Client: The target is an RES family NAD+ phosphorylase from Omnitrophica bacterium: MEVFRVAREAYKTDLSGTGARINGGRWNSPGKAVLYTSENRSLAILETLVHITSRTVTSDLWIATLDIPESVRIDHLNVVKLPSNWNRFRAPLEVVQIGNRWLSEGKTLGLRVPSVLAEQESNILLNPHHPEMDQVEITDVRRLRVDGRLLRPLNRL

The starting nanobody, numbered sequentially along its chain, is: QVQLVETGGGLVQPGGSLRLSCTASGFTSNEGKMHWVRQAPGKGLEWLSSIFVDGDGPSYADSVKGRFTISRDNAKNTLYLQMNSLQPDDTAVYFCARAEYFGLSYGIQYWGQGTQVTVSS

A model of the two together, with the target as the first chain:
């Protein structure tokens, strides 16, 4: 399967999950390495653009395509068991602990989780310390050109 | 121009206290996190504490929980780390970092120069 990751040029090929290890994310506490990817190129772009506050950053964006062999295990999160506030802007601790538990168990390379931005679509968490991470390949890396219509202020509606 | 500047490092005896400050300038967003991170001699980066840019949601590594307190003065655009009960293994360069939202997690985009903390008798 293919997954997609938007990053700044300095990190365009970095698969270490160091950013999430230092900062945390919706599905991990600080101190735990996770590589965040999206199942769709458009979703990866959307997940990045919702937080962009400067057009200068948009000139430094790159998109990577990663290939995960079909033999590699990706778990599916049971969305019925999510707390009702799972999609809050700042992730509830219970959501963060789901990812922390998956990492500590270490049974699979990946965990498929719902996107807050497109709840019927998925992001793919990858554990960079899982043995199967060596089978993940970067197959393409290219500069992301952001159409200016995506950067127009929505508050004019 | 974006800048982060740390101050307040120095030499302290075991059991002592220090307060680090990090002054931020040139930022236009109220979204994201601020962090304290340290690097001991010959070791990698260790995350210590985080707070949202608006002062909400402080969090701590287990190694410093109860001894260190992160806080922020939004009027002065300044991040603090109060460090109590310092021990020799707290000796490190301490960095202030700011992570803005980037994709599905926060990426560290800005670092200070670091300030040295030395705990020695």
């Amino acid at each position: 399967m293919e997954v997609f990751r938007v990053a700044r040029e300095a990190y365009k090929t970095d698969l270490s999950g160091t950013g999430a290890r230092i900062n945390g994310g919706r599905w991990n506490s600080p101190g735990k390495a996770v590589l965040y990817t999206s199942e769709n190129r458009s979703l990866a772009i959307l997940e990045t653009l919702v937080h962009i506050t400067s057009r200068t950053v948009t000139s430094d964006l790159w998109i990577a395509t990663l290939d995960i062999p079909e033999s590699v295990r990706i778990d599916h999160l049971n969305v019925v068991k999510l707390p009702s506030n799972w999609n809050r802007f700042r992730a509830p601790l219970e959501v963060v602990q789901i990812g922390n538990r998956w990492l500590s168990e270490g049974k699979t390379l990946g965990l498929r989780v719902p996107s807050v931005l497109a709840e019927q679509e998925s992001n793919i968490l990858l554990n960079p310390h899982h043995p199967e991470m060596d089978q993940v390949e970067i197959t393409d890396v290219r500069r992301l050109r952001v159409d200016g219509r995506l950067l127009r202020p929505l508050n004019r509606l | 121009q974006v800048q982060l500047v740390e101050t307040g490092g120095g030499l302290v005896q075991p059991g002592g206290s220090l307060r680090l400050s990090c002054t931020a300038s040139g930022f236009t967003s109220n979204e994201g996190k601020m962090h304290w991170v340290r690097q001991a001699p010959g070791k990698g980066l260790e995350w210590l504490s985080s707070i949202f840019v608006d002062g909400d949601g402080p969090s701590y590594a287990d190694s410093v929980k109860g001894r260190f307190t992160i806080s922020r003065d939004n009027a002065k655009n300044t991040l603090y780390l109060q460090m109590n009960s310092l021990q020799p293994d707290d000796t490190a360069v301490y960095f202030c970092a700011r992570a803005e939202y980037f994709g599905l997690s926060y990426g560290i985009q800005y670092w200070g120069q670091g300030t040295q903390v030395t705990v020695s008798s």

Consultant: Every structure and outcome here is a computed prediction, not a laboratory measurement.

Client: The first trial puts leucine in place of Tyr101, threonine in place of Leu104 and glutamine in place of Ile108, all in the binder's CDR3. What happens?

Consultant: It underperforms the start in silico. Originally Tyr101 rests against target His51, Leu104 against target Tyr36 and Glu47, and Ile108 against target Ile22. The variant cannot be placed reliably, perhaps because polar groups replace nonpolar ones, but no single mutation can be blamed. The start remains the working design.

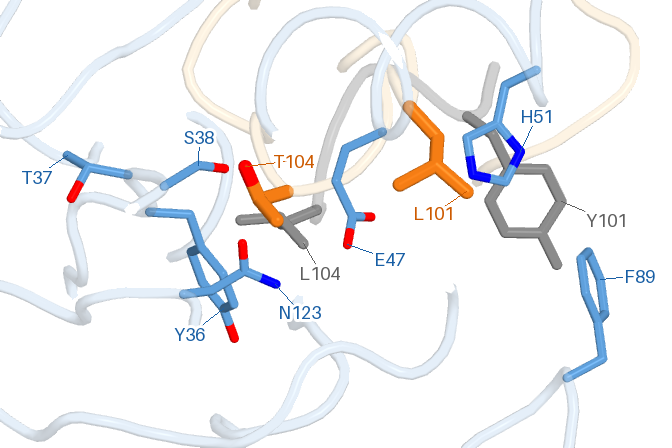
Threonine in place of Leu104 and leucine in place of Tyr101 near target Tyr36, Glu47 and His51, with old side chains gray, new ones orange and target residues blue. The close-ups each come from a single predicted structure, whose polar contacts are dashed; some don't hold up in repeat predictions, and the text doesn't count them.

Client: What about glycine in place of Leu104, alone?

Consultant: This also underperforms, and its pose is uncertain. Glycine has no side chain to lay against target Tyr36 and Glu47, and it may loosen the loop too.

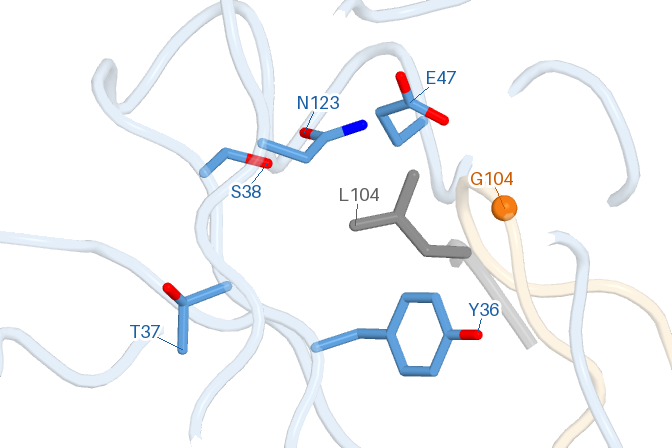
Glycine in place of Leu104, near target Tyr36, Glu47 and Asn123.

Client: And tryptophan in place of Asp54, in CDR2?

Consultant: It underperforms by a wide margin. Asp54 forms a salt bridge with target Arg90, whereas the variant has no dependable pose. Lost charge, added bulk or both could be responsible.

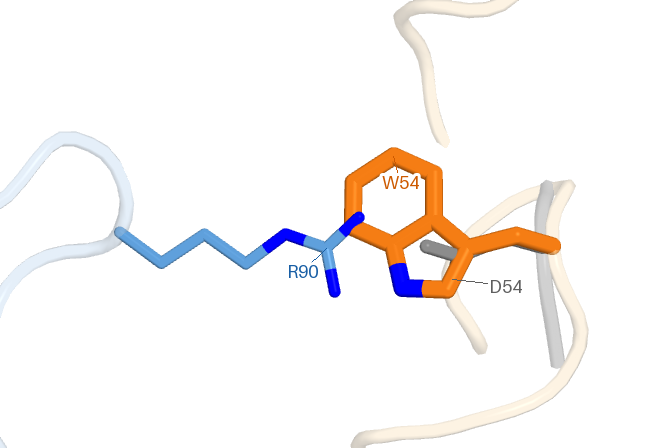
Tryptophan in place of Asp54, laid onto the earlier design's pose beside target Arg90.

Client: How about proline in place of Asp56, with phenylalanine in place of both Tyr101 and Leu104?

Consultant: That combination underperforms badly. The original residues meet target Arg90, His51 and the Tyr36 patch respectively, but no convincing arrangement emerges for their replacements. Charge, backbone freedom and shape change together, so the cause stays open.

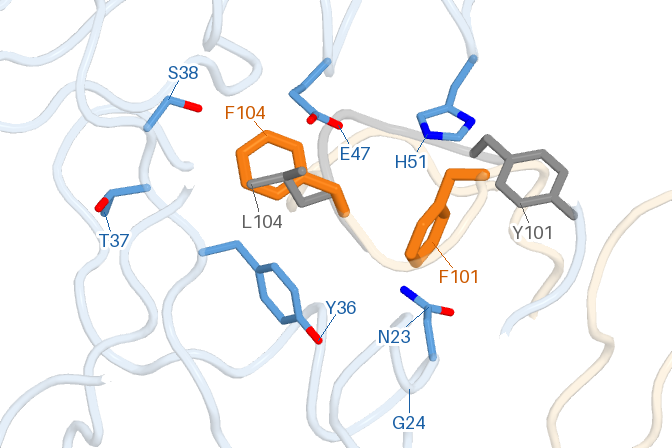
Phenylalanine in place of both Leu104 and Tyr101, near target Tyr36, Glu47 and His51.

Client: What does arginine in place of Gln109, in CDR3, do?

Consultant: It underperforms the working design. Gln109 only grazes target Arg8, and with arginine the binder's placement becomes doubtful. Repulsion between the positive charges is a plausible reason.

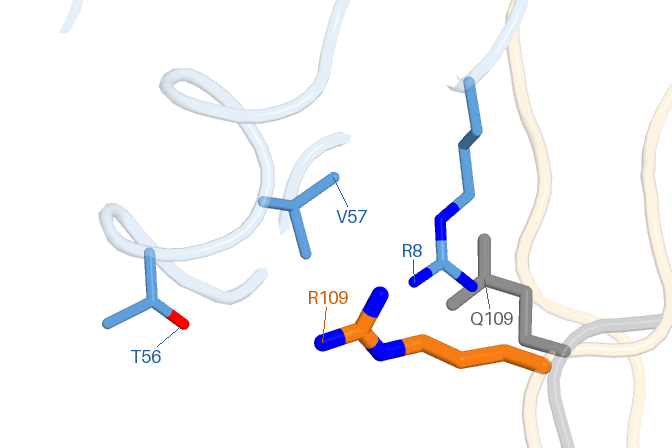
Arginine in place of Gln109, near target Arg8, Thr56 and Val57.

Client: Next are glutamine in place of Lys33 and leucine in place of His35, in CDR1, with leucine in place of Gly107, in CDR3.

Consultant: Together they outperform the start in silico and become the working design. Gln33 keeps lysine's hydrogen bond to the backbone of target Asn23. Leu35 gives up histidine's hydrogen bond and packing with Asn23, and Leu107, like glycine, only brushes that residue.

Elsewhere, binder Glu31 gains a salt bridge to target Arg90, and the backbones of binder Gly103 and Leu104 gain hydrogen bonds to target His51 and Arg26. Binder Ile108 loses its packing against target Ile22. The loops may be settling better, though no mutation can take individual credit.

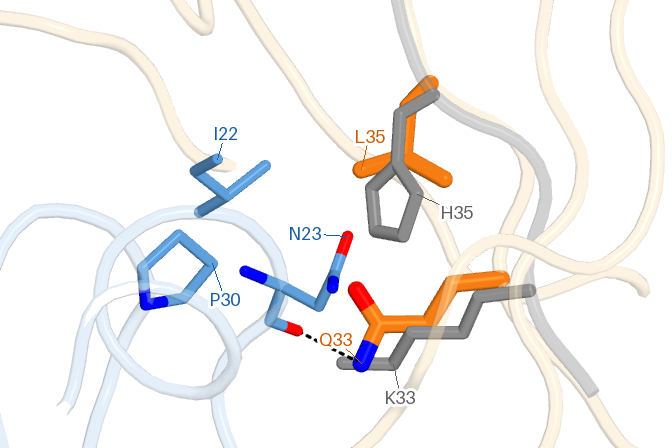
Leucine in place of His35 and glutamine in place of Lys33, near target Ile22, Asn23 and Pro30.

Client: And aspartate in place of Asn30, in CDR1?

Consultant: It performs about the same and is not kept. Neither side chain steadily contacts the target. Binder Ala99 loses its packing against target Asn23, at no evident cost.

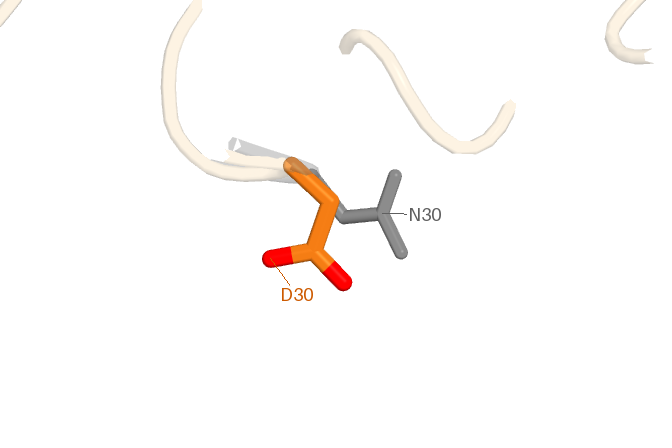
Aspartate in place of Asn30, with no target residue close enough to draw.

Client: What comes of glutamate in place of Leu107?

Consultant: This outperforms the working design and is carried forward. Where leucine merely skims target Asn23, glutamate lies against target Arg8 and forms a salt bridge with it. Giving that strand's positive charge a partner probably explains the gain.

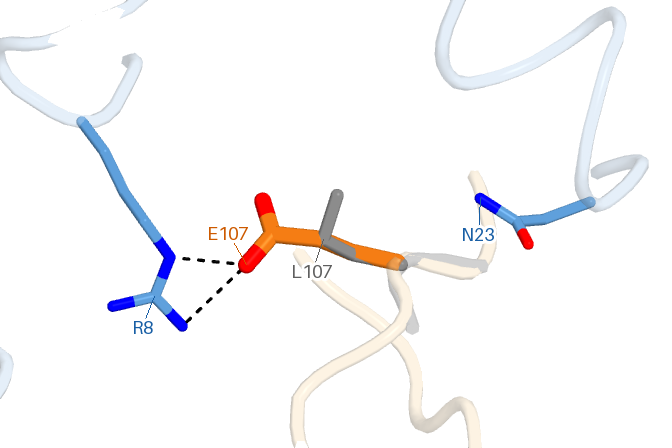
Glutamate in place of Leu107, near target Arg8 and Asn23.

Client: How does isoleucine in place of Tyr101 fare?

Consultant: It comes out level, so tyrosine stays. Both sit against target His51 and Phe89, which suggests this contact needs neither an aromatic ring nor a hydroxyl.

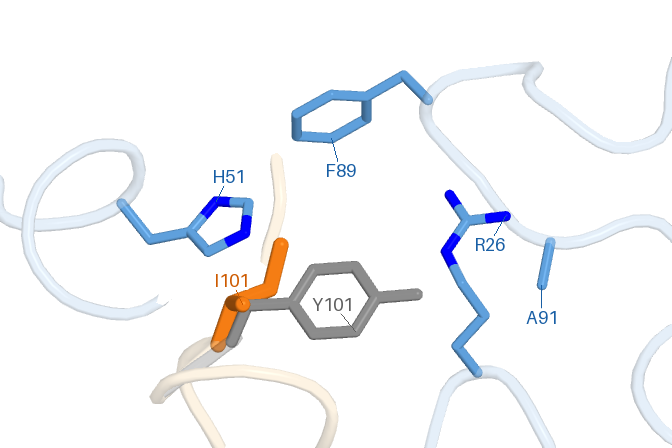
Isoleucine in place of Tyr101, near target His51 and Phe89.

Client: And aspartate in place of Gln33?

Consultant: The variant underperforms severely in silico. Glutamine hydrogen bonds to the backbone of target Asn23, while aspartate leaves no trustworthy pose. Lysine and glutamine are both long hydrogen bond donors, so the shorter, negative aspartate probably lacks the reach and chemistry required.

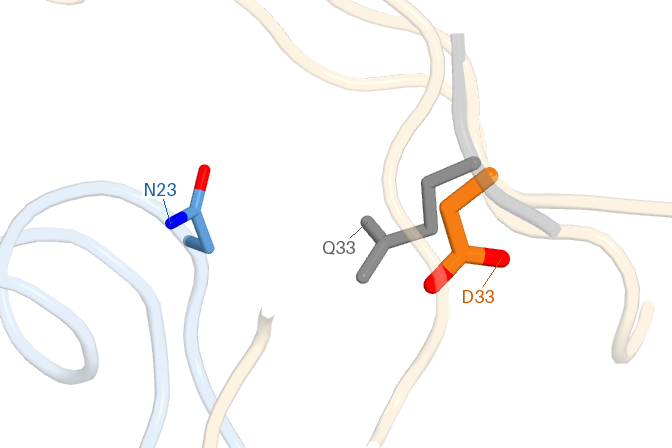
Aspartate in place of Gln33, laid onto the earlier design's pose beside target Asn23.

Client: What about asparagine in place of Phe52, in CDR2, with phenylalanine in place of Tyr101 and threonine in place of Ser105, in CDR3?

Consultant: These underperform heavily. In the working design Phe52 leans on target Arg90, Tyr101 on target His51 and Phe89, and Ser105 on target Ala20 and Tyr36. The variant's position is unresolved. Removing the ring beside arginine or crowding serine's site could matter, but the trial cannot separate the mutations.

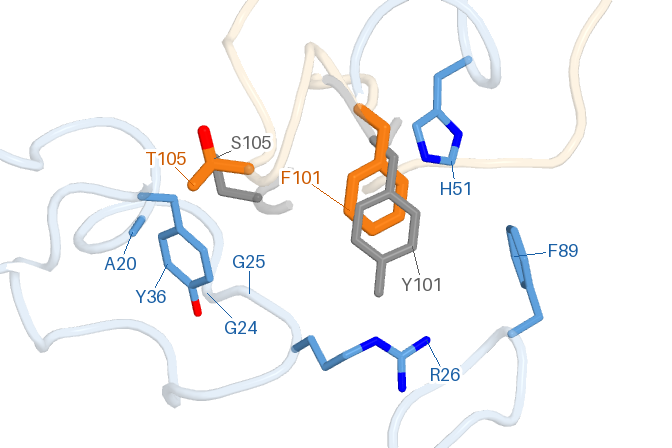
Threonine in place of Ser105 and phenylalanine in place of Tyr101, near target Ala20, Tyr36, His51 and Phe89.

Client: What happens with arginine in place of Asp56, in CDR2?

Consultant: It underperforms. Arginine still presses against target Arg90, but like charges now replace a salt bridge, and binder Tyr101 loses target Phe89. The repulsion seems to outweigh new contacts from binder Trp47 to target Ile22 and Gly31, and from binder Gln109 to target Arg8.

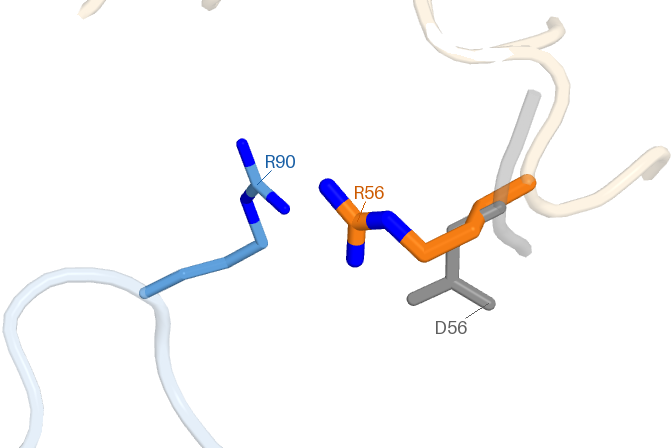
Arginine in place of Asp56, beside target Arg90.

Client: And glutamate in place of Asp56?

Consultant: The result is essentially a tie, and aspartate stays. Glutamate makes only glancing contact with target Arg90, so this salt bridge appears dispensable, at least while the position remains negative.

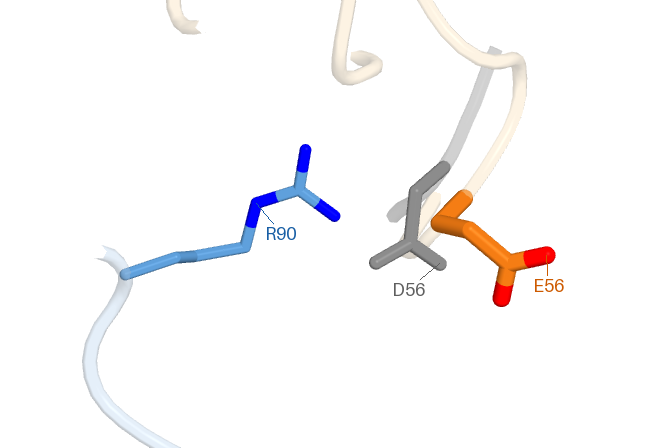
Glutamate in place of Asp56, beside target Arg90.

Client: How about proline in place of Tyr101?

Consultant: It outperforms the working design by a large margin in silico and replaces it. Proline stays against target His51 but lets go of Phe89. Binder Ser105 gains a hydrogen bond to the backbone of target Gly24 as binder Tyr106 loses its own. Packing also disappears between binder Phe102 and target Val6, and between Ser105 and target Ala20.

These contacts do not explain so large a gain. Proline's restricted backbone may hold CDR3 in a suitable shape, which would fit isoleucine making no difference.

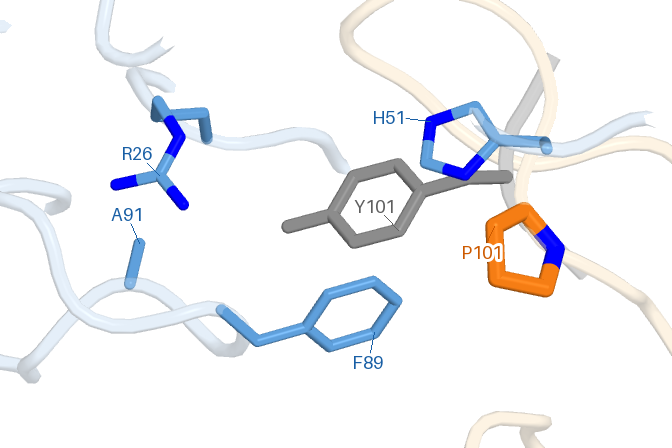
Proline in place of Tyr101, near target Arg26, His51 and Phe89.

Client: What of valine in place of Ser59, in CDR2, with arginine in place of Pro101 and asparagine in place of Ile108?

Consultant: The set underperforms. Before and after, position 59 scarcely meets target Pro30, and position 108 only skims target Ile22 and Asn23. Arg101 lies against target His51 and Phe89 and hydrogen bonds to the latter's backbone, but it also approaches target Arg26. Repulsion or lost proline rigidity may be the cost, though neither is isolated.

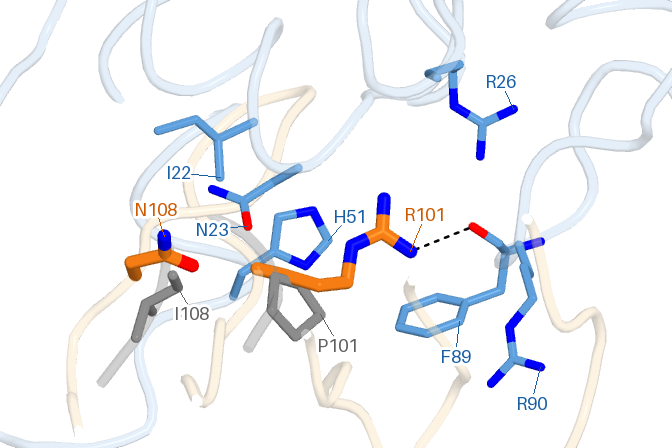
Arginine in place of Pro101 and asparagine in place of Ile108, near target Ile22, Asn23, Arg26, His51 and Phe89.

Client: And aspartate in place of Ser50, in CDR2?

Consultant: It underperforms in silico and is dropped. Serine lightly touches target Pro30, and aspartate adds only a faint contact with target Asn23. The contacts say little, but an unpaired charge near the interface may be unfavorable.

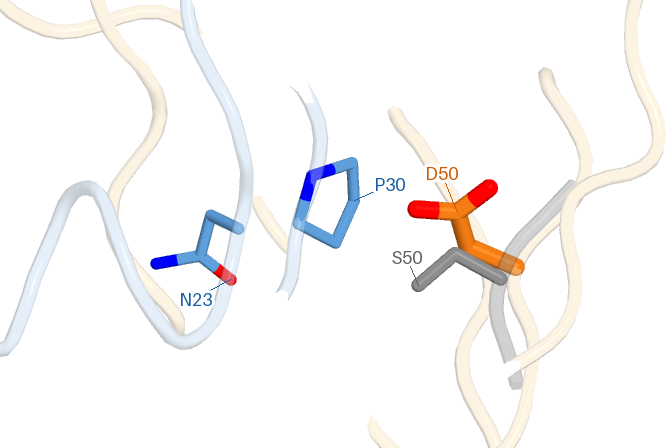
Aspartate in place of Ser50, near target Asn23 and Pro30.

Client: Which design is best overall?

Consultant: The one with glutamine in place of Lys33, leucine in place of His35, proline in place of Tyr101 and glutamate in place of Gly107. It far outperforms the start in silico, and its interface is predicted with confidence.

Its sequence is: QVQLVETGGGLVQPGGSLRLSCTASGFTSNEGQMLWVRQAPGKGLEWLSSIFVDGDGPSYADSVKGRFTISRDNAKNTLYLQMNSLQPDDTAVYFCARAEPFGLSYEIQYWGQGTQVTVSS

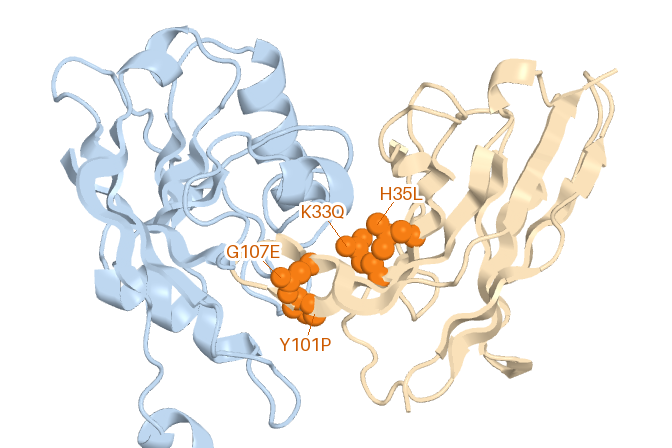
The whole final complex, with the target pale blue, the binder pale orange and side chains that differ from the start as orange spheres.

Client: So what does this target want from a binder?

Consultant: The predictions favor an interface carried mainly by CDR3. Pro101 sits against target His51, aromatic Phe102 covers target Ala7, Arg8, Thr48 and Leu61, and nonpolar Leu104 fits among target Arg26, Tyr36, Glu47 and Asn123. The backbones of Gly103, Leu104 and Tyr106 supply hydrogen bonds, as does the small, polar Ser105.

They also favor acids facing the target's arginines: Glu107 at Arg8, and Asp54 and the more tolerant Asp56 at Arg90, alongside the ring of Phe52. A long hydrogen bond donor at binder position 33 suits the backbone of target Asn23, while binder Glu31 and framework Trp47 rest against target Phe89 and Pro30.

The predictions disfavor arginine at binder positions 56 and 109, aspartate at 33 and 50, tryptophan at 54, and stripping the side chain from 104.